# Designing a minibinder for an OmpA-like domain

The target is an OmpA-like domain-containing protein from Burkholderiaceae.

Target sequence: MLKFILALSLLGSNPVFACIASENFDIYFSRDSSHISNAEIVRIAKWTADQKLNYANHLTKETTLISGHAEESEPRALTLAQSRLQTAYALLEQLGFLRGTIKKSARVYSHGDVDNGRRVEISFLPDCPNKCCDGK

Starting binder: SAAEEFEALYEKVEKTRSPKLREYVERYYRVLRSRLNLERSSSGGDDDSDEAYRALYEILKDLYERDN

Structure prediction before any mutation:
Amino acid sequence: MLKFILALSLLGSNPVFACIASENFDIYFSRDSSHISNAEIVRIAKWTADQKLNYANHLTKETTLISGHAEESEPRALTLAQSRLQTAYALLEQLGFLRGTIKKSARVYSHGDVDNGRRVEISFLPDCPNKCCDGK
Amino acid sequence: SAAEEFEALYEKVEKTRSPKLREYVERYYRVLRSRLNLERSSSGGDDDSDEAYRALYEILKDLYERDN
């Protein structure tokens, strides 16, 4: 029965390389605004370029989830979340980032539900031919 | 200046004759110039203009090096 210690160490020796479920990015906004600042535009441009380079060979079935967010305390919060979504969607489309399946949503959060509810959340799920992306 | 560095690197890209690289760079340049109100000729001196050209340079450099 002393061999169980060796079996436990084998469980800890799994390969370091793990499949990536998604690449995530947040676009931040000023309170009561759906305008993407110049600093955020630069950040988005760098991130999208990096994803397109890293996953250049994994493009036919990718999915992009885009969630517009607003805080409950912001006036017309749901409309604001939708405006943030639309502004971010337009920019991503202009950069040629949006391919495959696109899923859009807009949500309003109470304070404390999220770290910063004034954002657009992007989750990019590349299509990997071997079910793991080697680009990392 | 950042604009001069970007333009020098952009000229190298033009000489590579890589249609994929040029198309990709042209799209990002067009979008960023339009969204950030960059002038066609470099006018230097504005912090926002310098930062925008730094970003374009970094994107272009990364694309150029990965497309070797």

All structures and outcomes here come from computation, not from experiment.

## Design 1

Binder Arg35 touches target Ile41 and Leu91 and hydrogen-bonds to Gln94; binder Leu36 touches target Asn38 and Ile41. What follows from glutamine in place of Arg35 and valine in place of Leu36?

Result: Predicted binding is much weaker, with no reliable pose. The shorter side chains may fall short of the target.

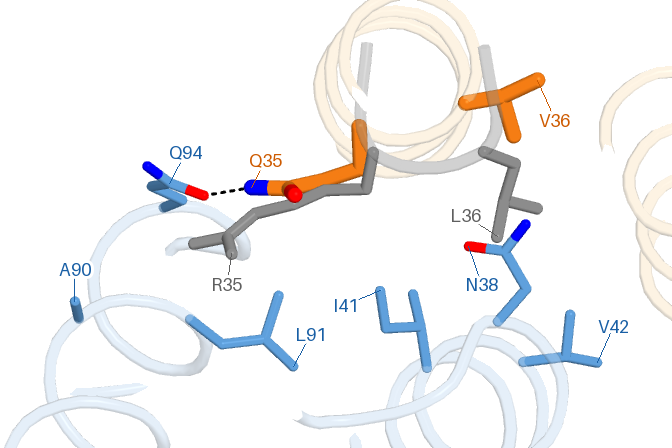
Gln35 and Val36 (orange, old side chains gray) near target Asn38, Ile41 and Gln94 (blue). Each close-up shows one of several predicted models, with close polar atoms joined by dashes; the text follows the consensus of the predictions, so the two can differ.

## Design 2

Binder Glu39, Ala52 and Leu56 make no lasting target contact. What about threonine, leucine and phenylalanine, respectively, in their place?

Result: The modelled interaction gets much stronger, and this becomes the running best. Thr39 hydrogen-bonds to target Asn38, Leu52 rests against that same residue, and Phe56 covers target Ile41 and Ala45. Binder Arg35 gains hydrogen bonds to target Asn38 and the Ile36 backbone. Added nonpolar burial and polar pairing probably help, though no mutation can be credited alone.

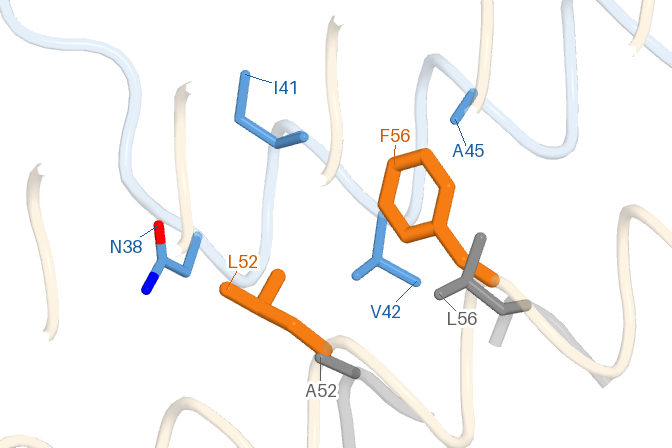
Mutations to Phe56 and Leu52, with target Asn38, Ile41 and Ala45.

## Design 3

Binder Asp48 grazes target Asn38, and binder Leu63 lies against target Ala49 and Leu53. How does glutamate in place of Asp48 fare, with methionine in place of Leu63?

Result: Predicted affinity increases, and both mutations carry forward. Their partners stay the same, while binder Arg27 gains a hydrogen bond to the target's Gln94 backbone. The contacts do not clearly explain the gain.

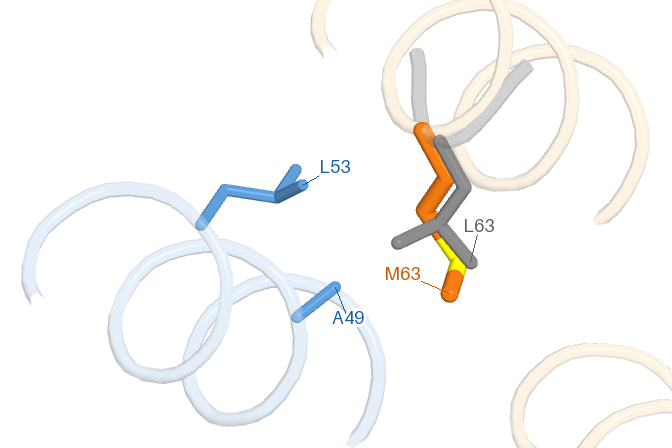
Methionine in place of Leu63, beside target Ala49 and Leu53.

## Design 4

Binder Tyr24 touches target Lys52, Arg35 holds target Ile36, Asn38 and Ile41, and Ile59 meets target Ala45 and Lys46. What if leucine, histidine and valine take their respective places?

Result: This is a far poorer predicted binder, with no dependable placement. Shorter side chains may loosen contacts along the interface.

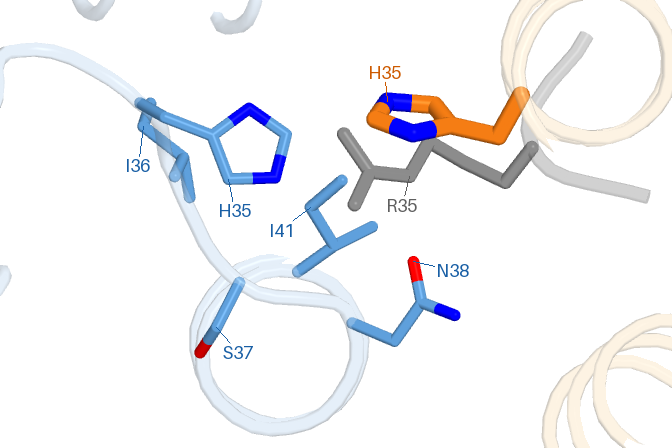
Histidine in place of Arg35, near target Ile36, Asn38 and Ile41.

## Design 5

Binder Val31 touches target Leu91, Gln94 and Leu95, Ile59 meets target Ala45 and Lys46, and Arg66 forms a salt bridge with target Asp50. What do methionine, glutamate and phenylalanine do in their respective places?

Result: Predicted affinity decreases sharply, and the binder shifts. Met31 adds target Ile41, Glu59 moves to target Val42, and Phe66 has no stable partner. Losing the salt bridge and charging a nonpolar contact are plausible causes.

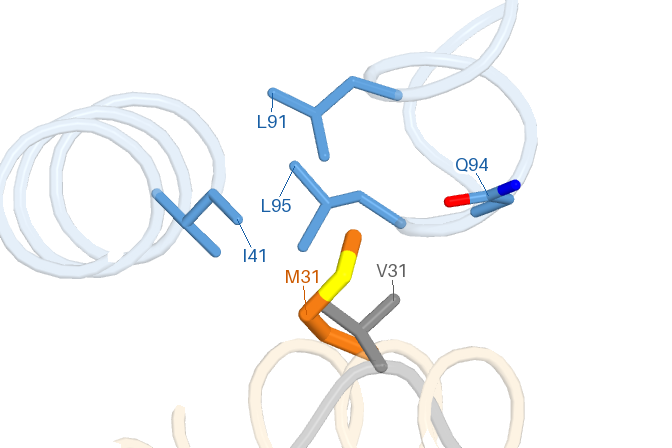
Methionine in place of Val31, among target Ile41, Leu91, Gln94 and Leu95.

## Design 6

Binder Arg35, Thr39 and Leu52 all contact target Asn38. What happens with tyrosine, glutamine and isoleucine in their respective places?

Result: The calculation strongly disfavors the design. Gln39 and Ile52 still reach target Asn38, while Tyr35 leans on target Ile41 and Leu91 without arginine's hydrogen bonds. Binder Met63 leaves target Leu53, so the overall fit may be disturbed.

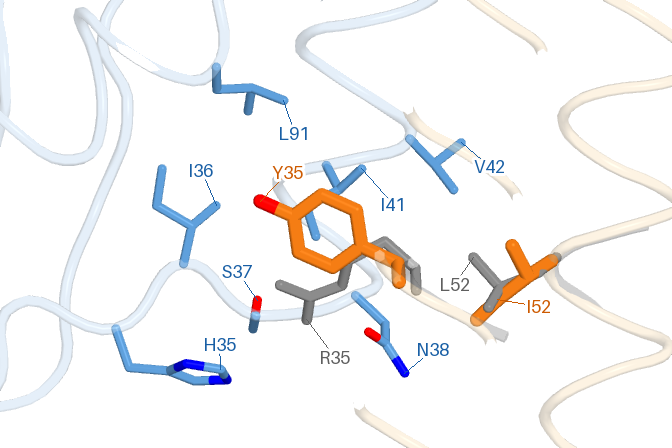
Mutations to Tyr35 and Ile52, with target Asn38, Ile41 and Leu91.

## Design 7

Binder Arg27 hydrogen-bonds to the target backbone at Glu93 and Gln94, Ile59 touches target Ala45 and Lys46, and Arg66 pairs with target Asp50. How do phenylalanine, valine and lysine fare in their respective places?

Result: The modelled interaction gets much weaker, and the pose is uncertain. Lysine keeps the charge but may not reproduce arginine's reach and hydrogen bonding.

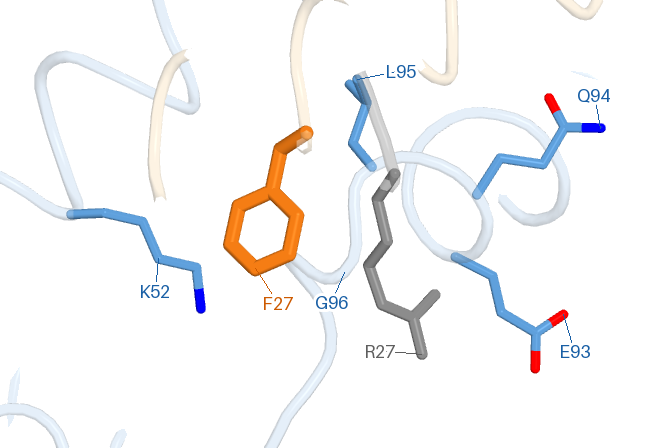
Phenylalanine in place of Arg27, near target Glu93, Gln94 and Leu95.

## Design 8

Binder Ala3 has no regular target partner, Tyr24 touches target Lys52, and Arg27 lies along target Glu93 to Gly96. What about glutamate, aspartate and leucine in their respective places?

Result: Predicted binding is stronger, giving a new running best. Asp24 forms a salt bridge with target Lys52, Leu27 touches target Leu95, and Glu3 stays unengaged. The charge pair and nonpolar contact may outweigh arginine's lost backbone hydrogen bonds.

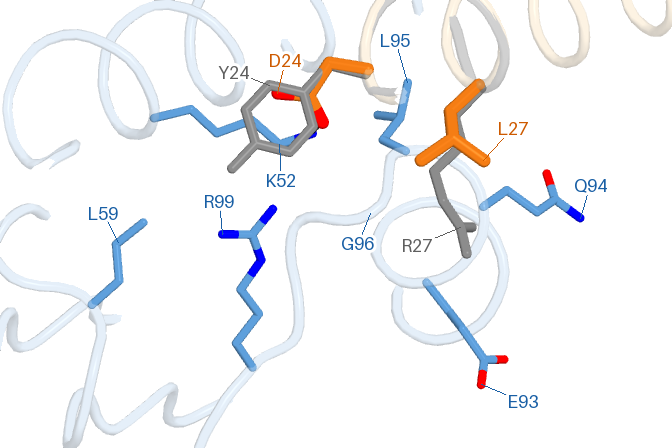
Mutations to Leu27 and Asp24, with target Lys52 and Leu95.

## Design 9

Binder Tyr28 hydrogen-bonds to target Thr48 and the Ala49 backbone, Arg35 to target Ile36 and Asn38, and Phe56 covers target Ile41 and Ala45. What if tryptophan, glutamine and tyrosine take their respective places?

Result: Predicted affinity decreases greatly. Trp28 keeps tyrosine's packing but not its hydrogen bonds, Gln35 loses target Ile36, and Tyr56 trades target Ile41 for Val42. The missing hydroxyl at binder position 28 may contribute.

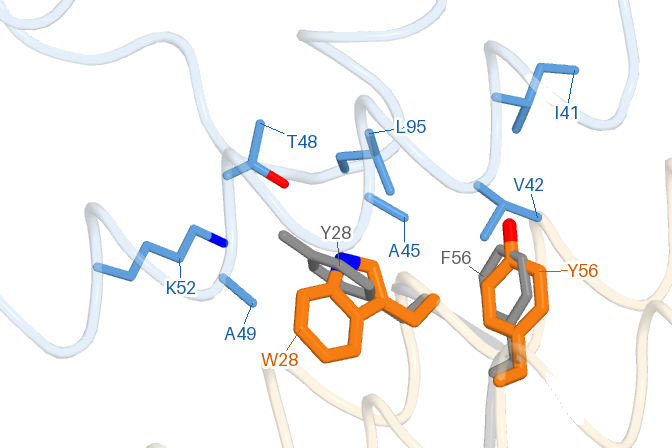
Mutations to Trp28 and Tyr56, with target Val42, Ala45 and Thr48.

## Design 10

Binder Arg35 and Leu52 share target Asn38, while Ile59 meets target Ala45 and Lys46. What follows from leucine, phenylalanine and arginine in their respective places?

Result: Predicted binding is far weaker, and no convincing complex emerges. One possibility is that Arg59 repels target Lys46.

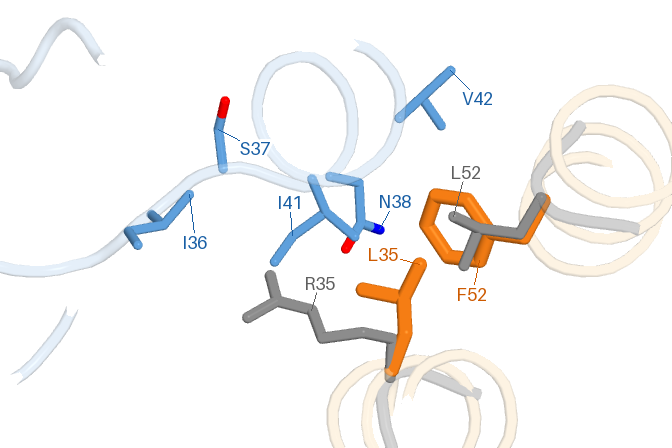
Mutations to Leu35 and Phe52, overlaid on the earlier pose near target Asn38 and Ile41.

## Design 11

Binder Tyr28 and Met63 both touch target Ala49, and Arg35 hydrogen-bonds to target Ile36 and Asn38. What about isoleucine in place of Tyr28, serine in place of Arg35 and phenylalanine in place of Met63?

Result: The design is heavily disfavored by the calculation and cannot be placed reliably. Removing tyrosine's ring and hydroxyl may be part of the cost.

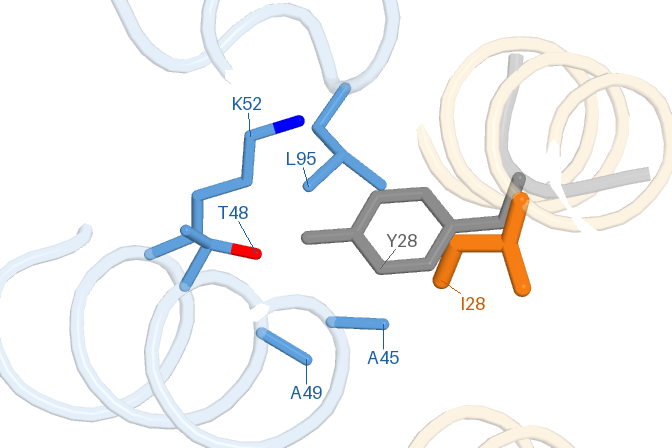
Isoleucine in place of Tyr28, near target Ala45, Thr48 and Ala49.

## Design 12

Binder Arg35 hydrogen-bonds to target Asn38, which binder Glu48 only brushes, and Ala55 touches target Val42. How do tyrosine, lysine and valine fare in their respective places?

Result: The modelled interaction gets far weaker. Tyr35 keeps only target Ile41, Lys48 disengages, and binder Leu52 loses target Asn38. Val55 still meets target Val42, but its bulk might push the helices apart.

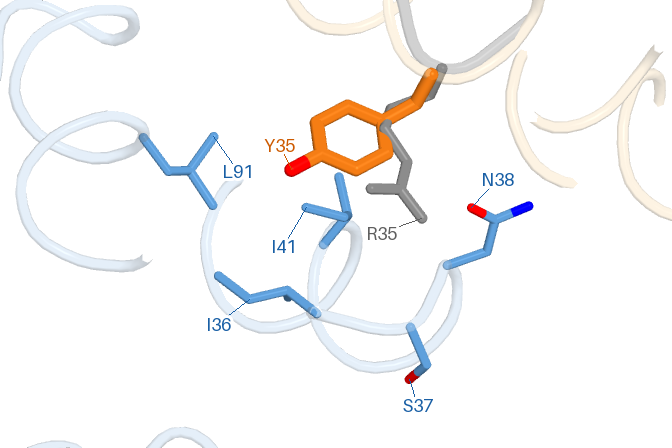
Tyrosine in place of Arg35, near target Asn38 and Ile41.

## Design 13

Binder Tyr28 hydrogen-bonds to target Thr48, Leu52 touches target Asn38, and Arg66 engages target Asp50, Leu53 and Asn54. What do tryptophan, glutamine and lysine do in their respective places?

Result: They make a much poorer predicted binder, without a settled pose. Polar contacts at binder positions 28 and 66 may need the original geometry.

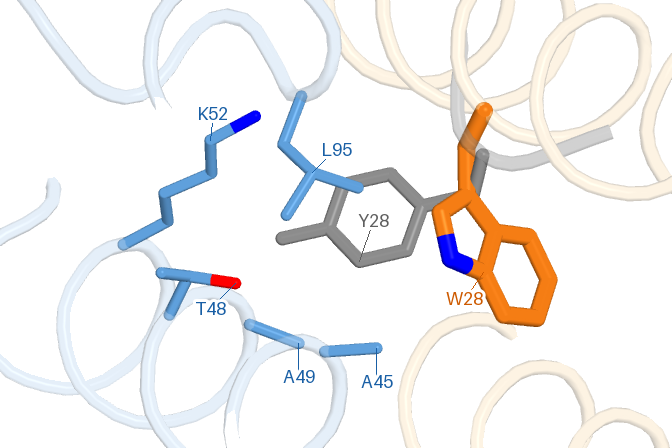
Tryptophan in place of Tyr28, overlaid on the earlier pose near target Thr48 and Ala49.

## Design 14

Binder Val31 nestles against target Leu91, Gln94 and Leu95, and Leu52 against target Asn38. What happens with glutamine in place of each?

Result: Predicted affinity decreases steeply, leaving the pose unresolved. A polar amide probably suits the target's leucine patch badly, although either mutation could be responsible.

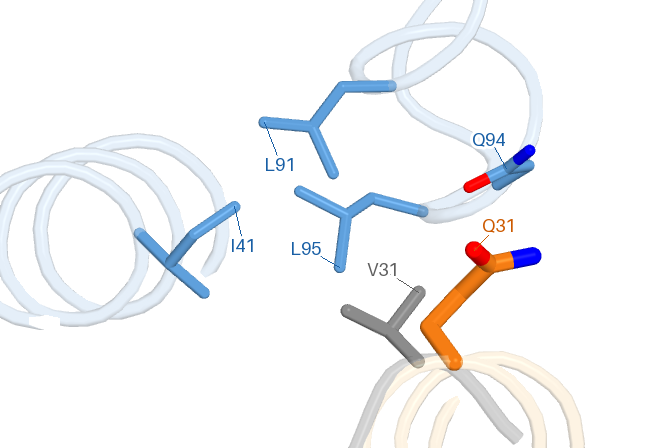
Glutamine in place of Val31, overlaid on the earlier pose near target Leu91 and Leu95.

## Design 15

Binder Arg35 contacts target Ile36, Asn38 and Ile41, while Glu48 skims target Asn38. What about phenylalanine in place of Arg35 and alanine in place of Glu48?

Result: Predicted binding is about the same, and the running best stands. Phe35 lies against arginine's former partners, Ala48 remains marginal, and binder Val31 gains target Ile41. Packing seems to compensate for the lost hydrogen bonds.

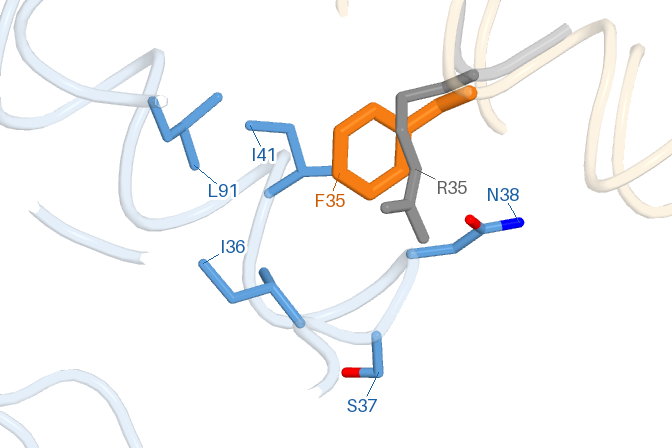
Phenylalanine in place of Arg35, beside target Ile36, Asn38 and Ile41.

## Design 16

Binder Phe56 covers target Ile41 and Ala45, Met63 touches target Ala49, and Arg66 pairs with target Asp50. What if tyrosine, arginine and lysine take their respective places?

Result: The calculation strongly disfavors them and finds no trustworthy pose. Burying a hydroxyl or a charge against nonpolar surface may be costly, as may shortening Arg66.

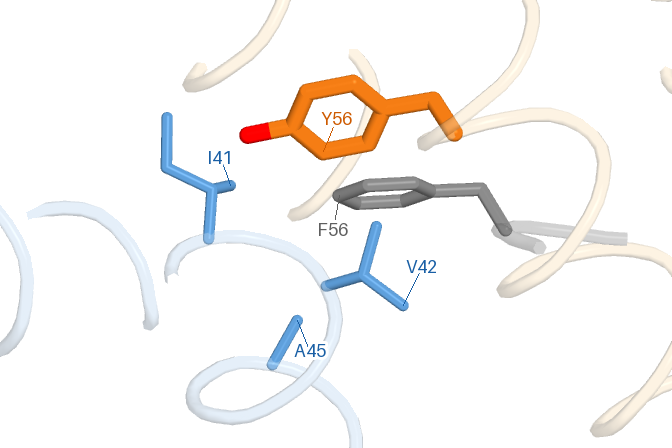
Tyrosine in place of Phe56, near target Ile41, Val42 and Ala45.

## Design 17

Binder Arg35 holds target Ile36, Asn38 and Ile41, and Ile59 meets target Ala45 and Lys46. How does glutamine in place of Arg35 fare, with threonine in place of Ile59?

Result: Predicted affinity is essentially unchanged, and neither mutation is kept. Gln35 retains target Ile41, and Thr59 lightly brushes target Ala45, Lys46 and Ala49. This tolerance suggests that Gln35 alone does not explain designs 1 and 9.

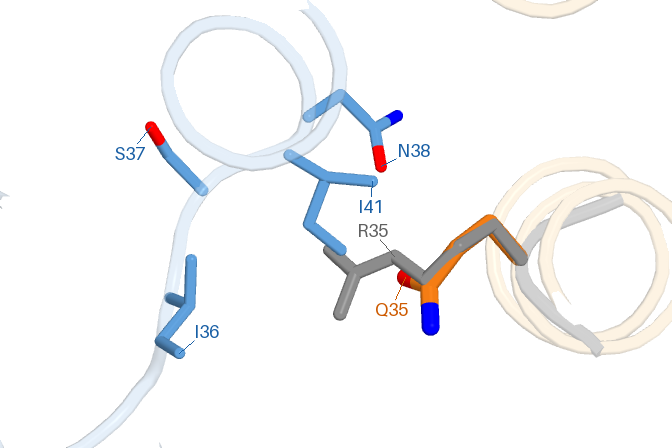
Glutamine in place of Arg35, near target Asn38 and Ile41.

## Design 18

Binder Leu27 touches target Leu95, Leu52 touches target Asn38, and Ile59 meets target Ala45 and Lys46. What follows from asparagine, serine and glutamate in their respective places?

Result: The modelled interaction gets much weaker, with no clear docking arrangement. Making these positions polar together likely removes useful hydrophobic burial.

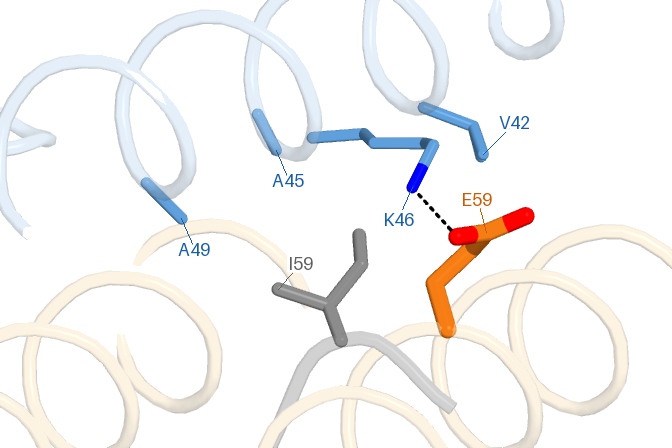
Glutamate in place of Ile59, near target Ala45 and Lys46.

## Design 19

Binder Asp24 pairs with target Lys52, Thr39 hydrogen-bonds to target Asn38, and Ile59 rests on target Ala45 and Lys46. What about tyrosine, glutamine and tryptophan in their respective places?

Result: This is a far poorer predicted binder, and its placement is doubtful. Tyrosine cannot form the salt bridge, and tryptophan may crowd the target helix.

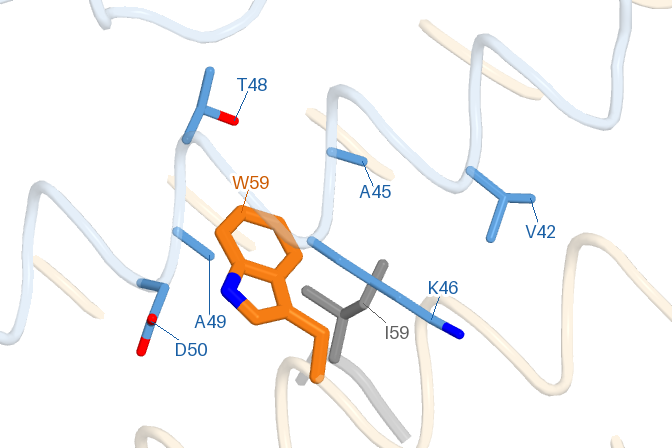
Tryptophan in place of Ile59, overlaid on the earlier pose near target Ala45, Lys46 and Ala49.

## What this target wants from a binder

The overall best is design 8, a far better predicted binder than the start. It carries Thr39, Leu52 and Phe56 from design 2, Glu48 and Met63 from design 3, and its own Glu3, Asp24 and Leu27.

Final binder: SAEEEFEALYEKVEKTRSPKLREDVELYYRVLRSRLNLTRSSSGGDDESDELYRAFYEILKDMYERDN

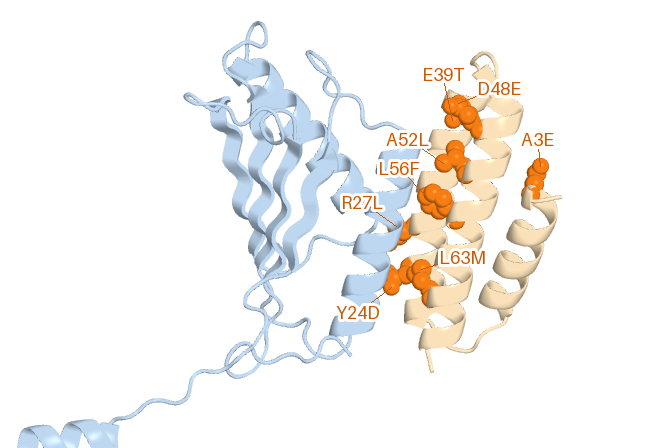
The final complex, with the target pale blue, the binder pale orange and mutated side chains as orange spheres.

Because the mutations come in groups, preferences at single positions are inferences. The predictions favor a nonpolar center: binder Phe56 over target Ile41 and Ala45, binder Leu27 and Val31 on target Leu95, and binder Ala55, Ile59 and Met63 along the target helix from Val42 to Ala49.

Around it, they favor binder Tyr28 hydrogen-bonding to target Thr48, binder Thr39 and Leu52 at target Asn38, and complementary charges: binder Asp24 for target Lys52, and binder Arg66 for target Asp50. Binder position 35 suits arginine but accepts phenylalanine or glutamine in some combinations.

The predictions disfavor combinations that replace binder Tyr28, Leu52 or Arg66, add polarity at binder positions 31 or 56, or put a charge or a large ring at binder position 59.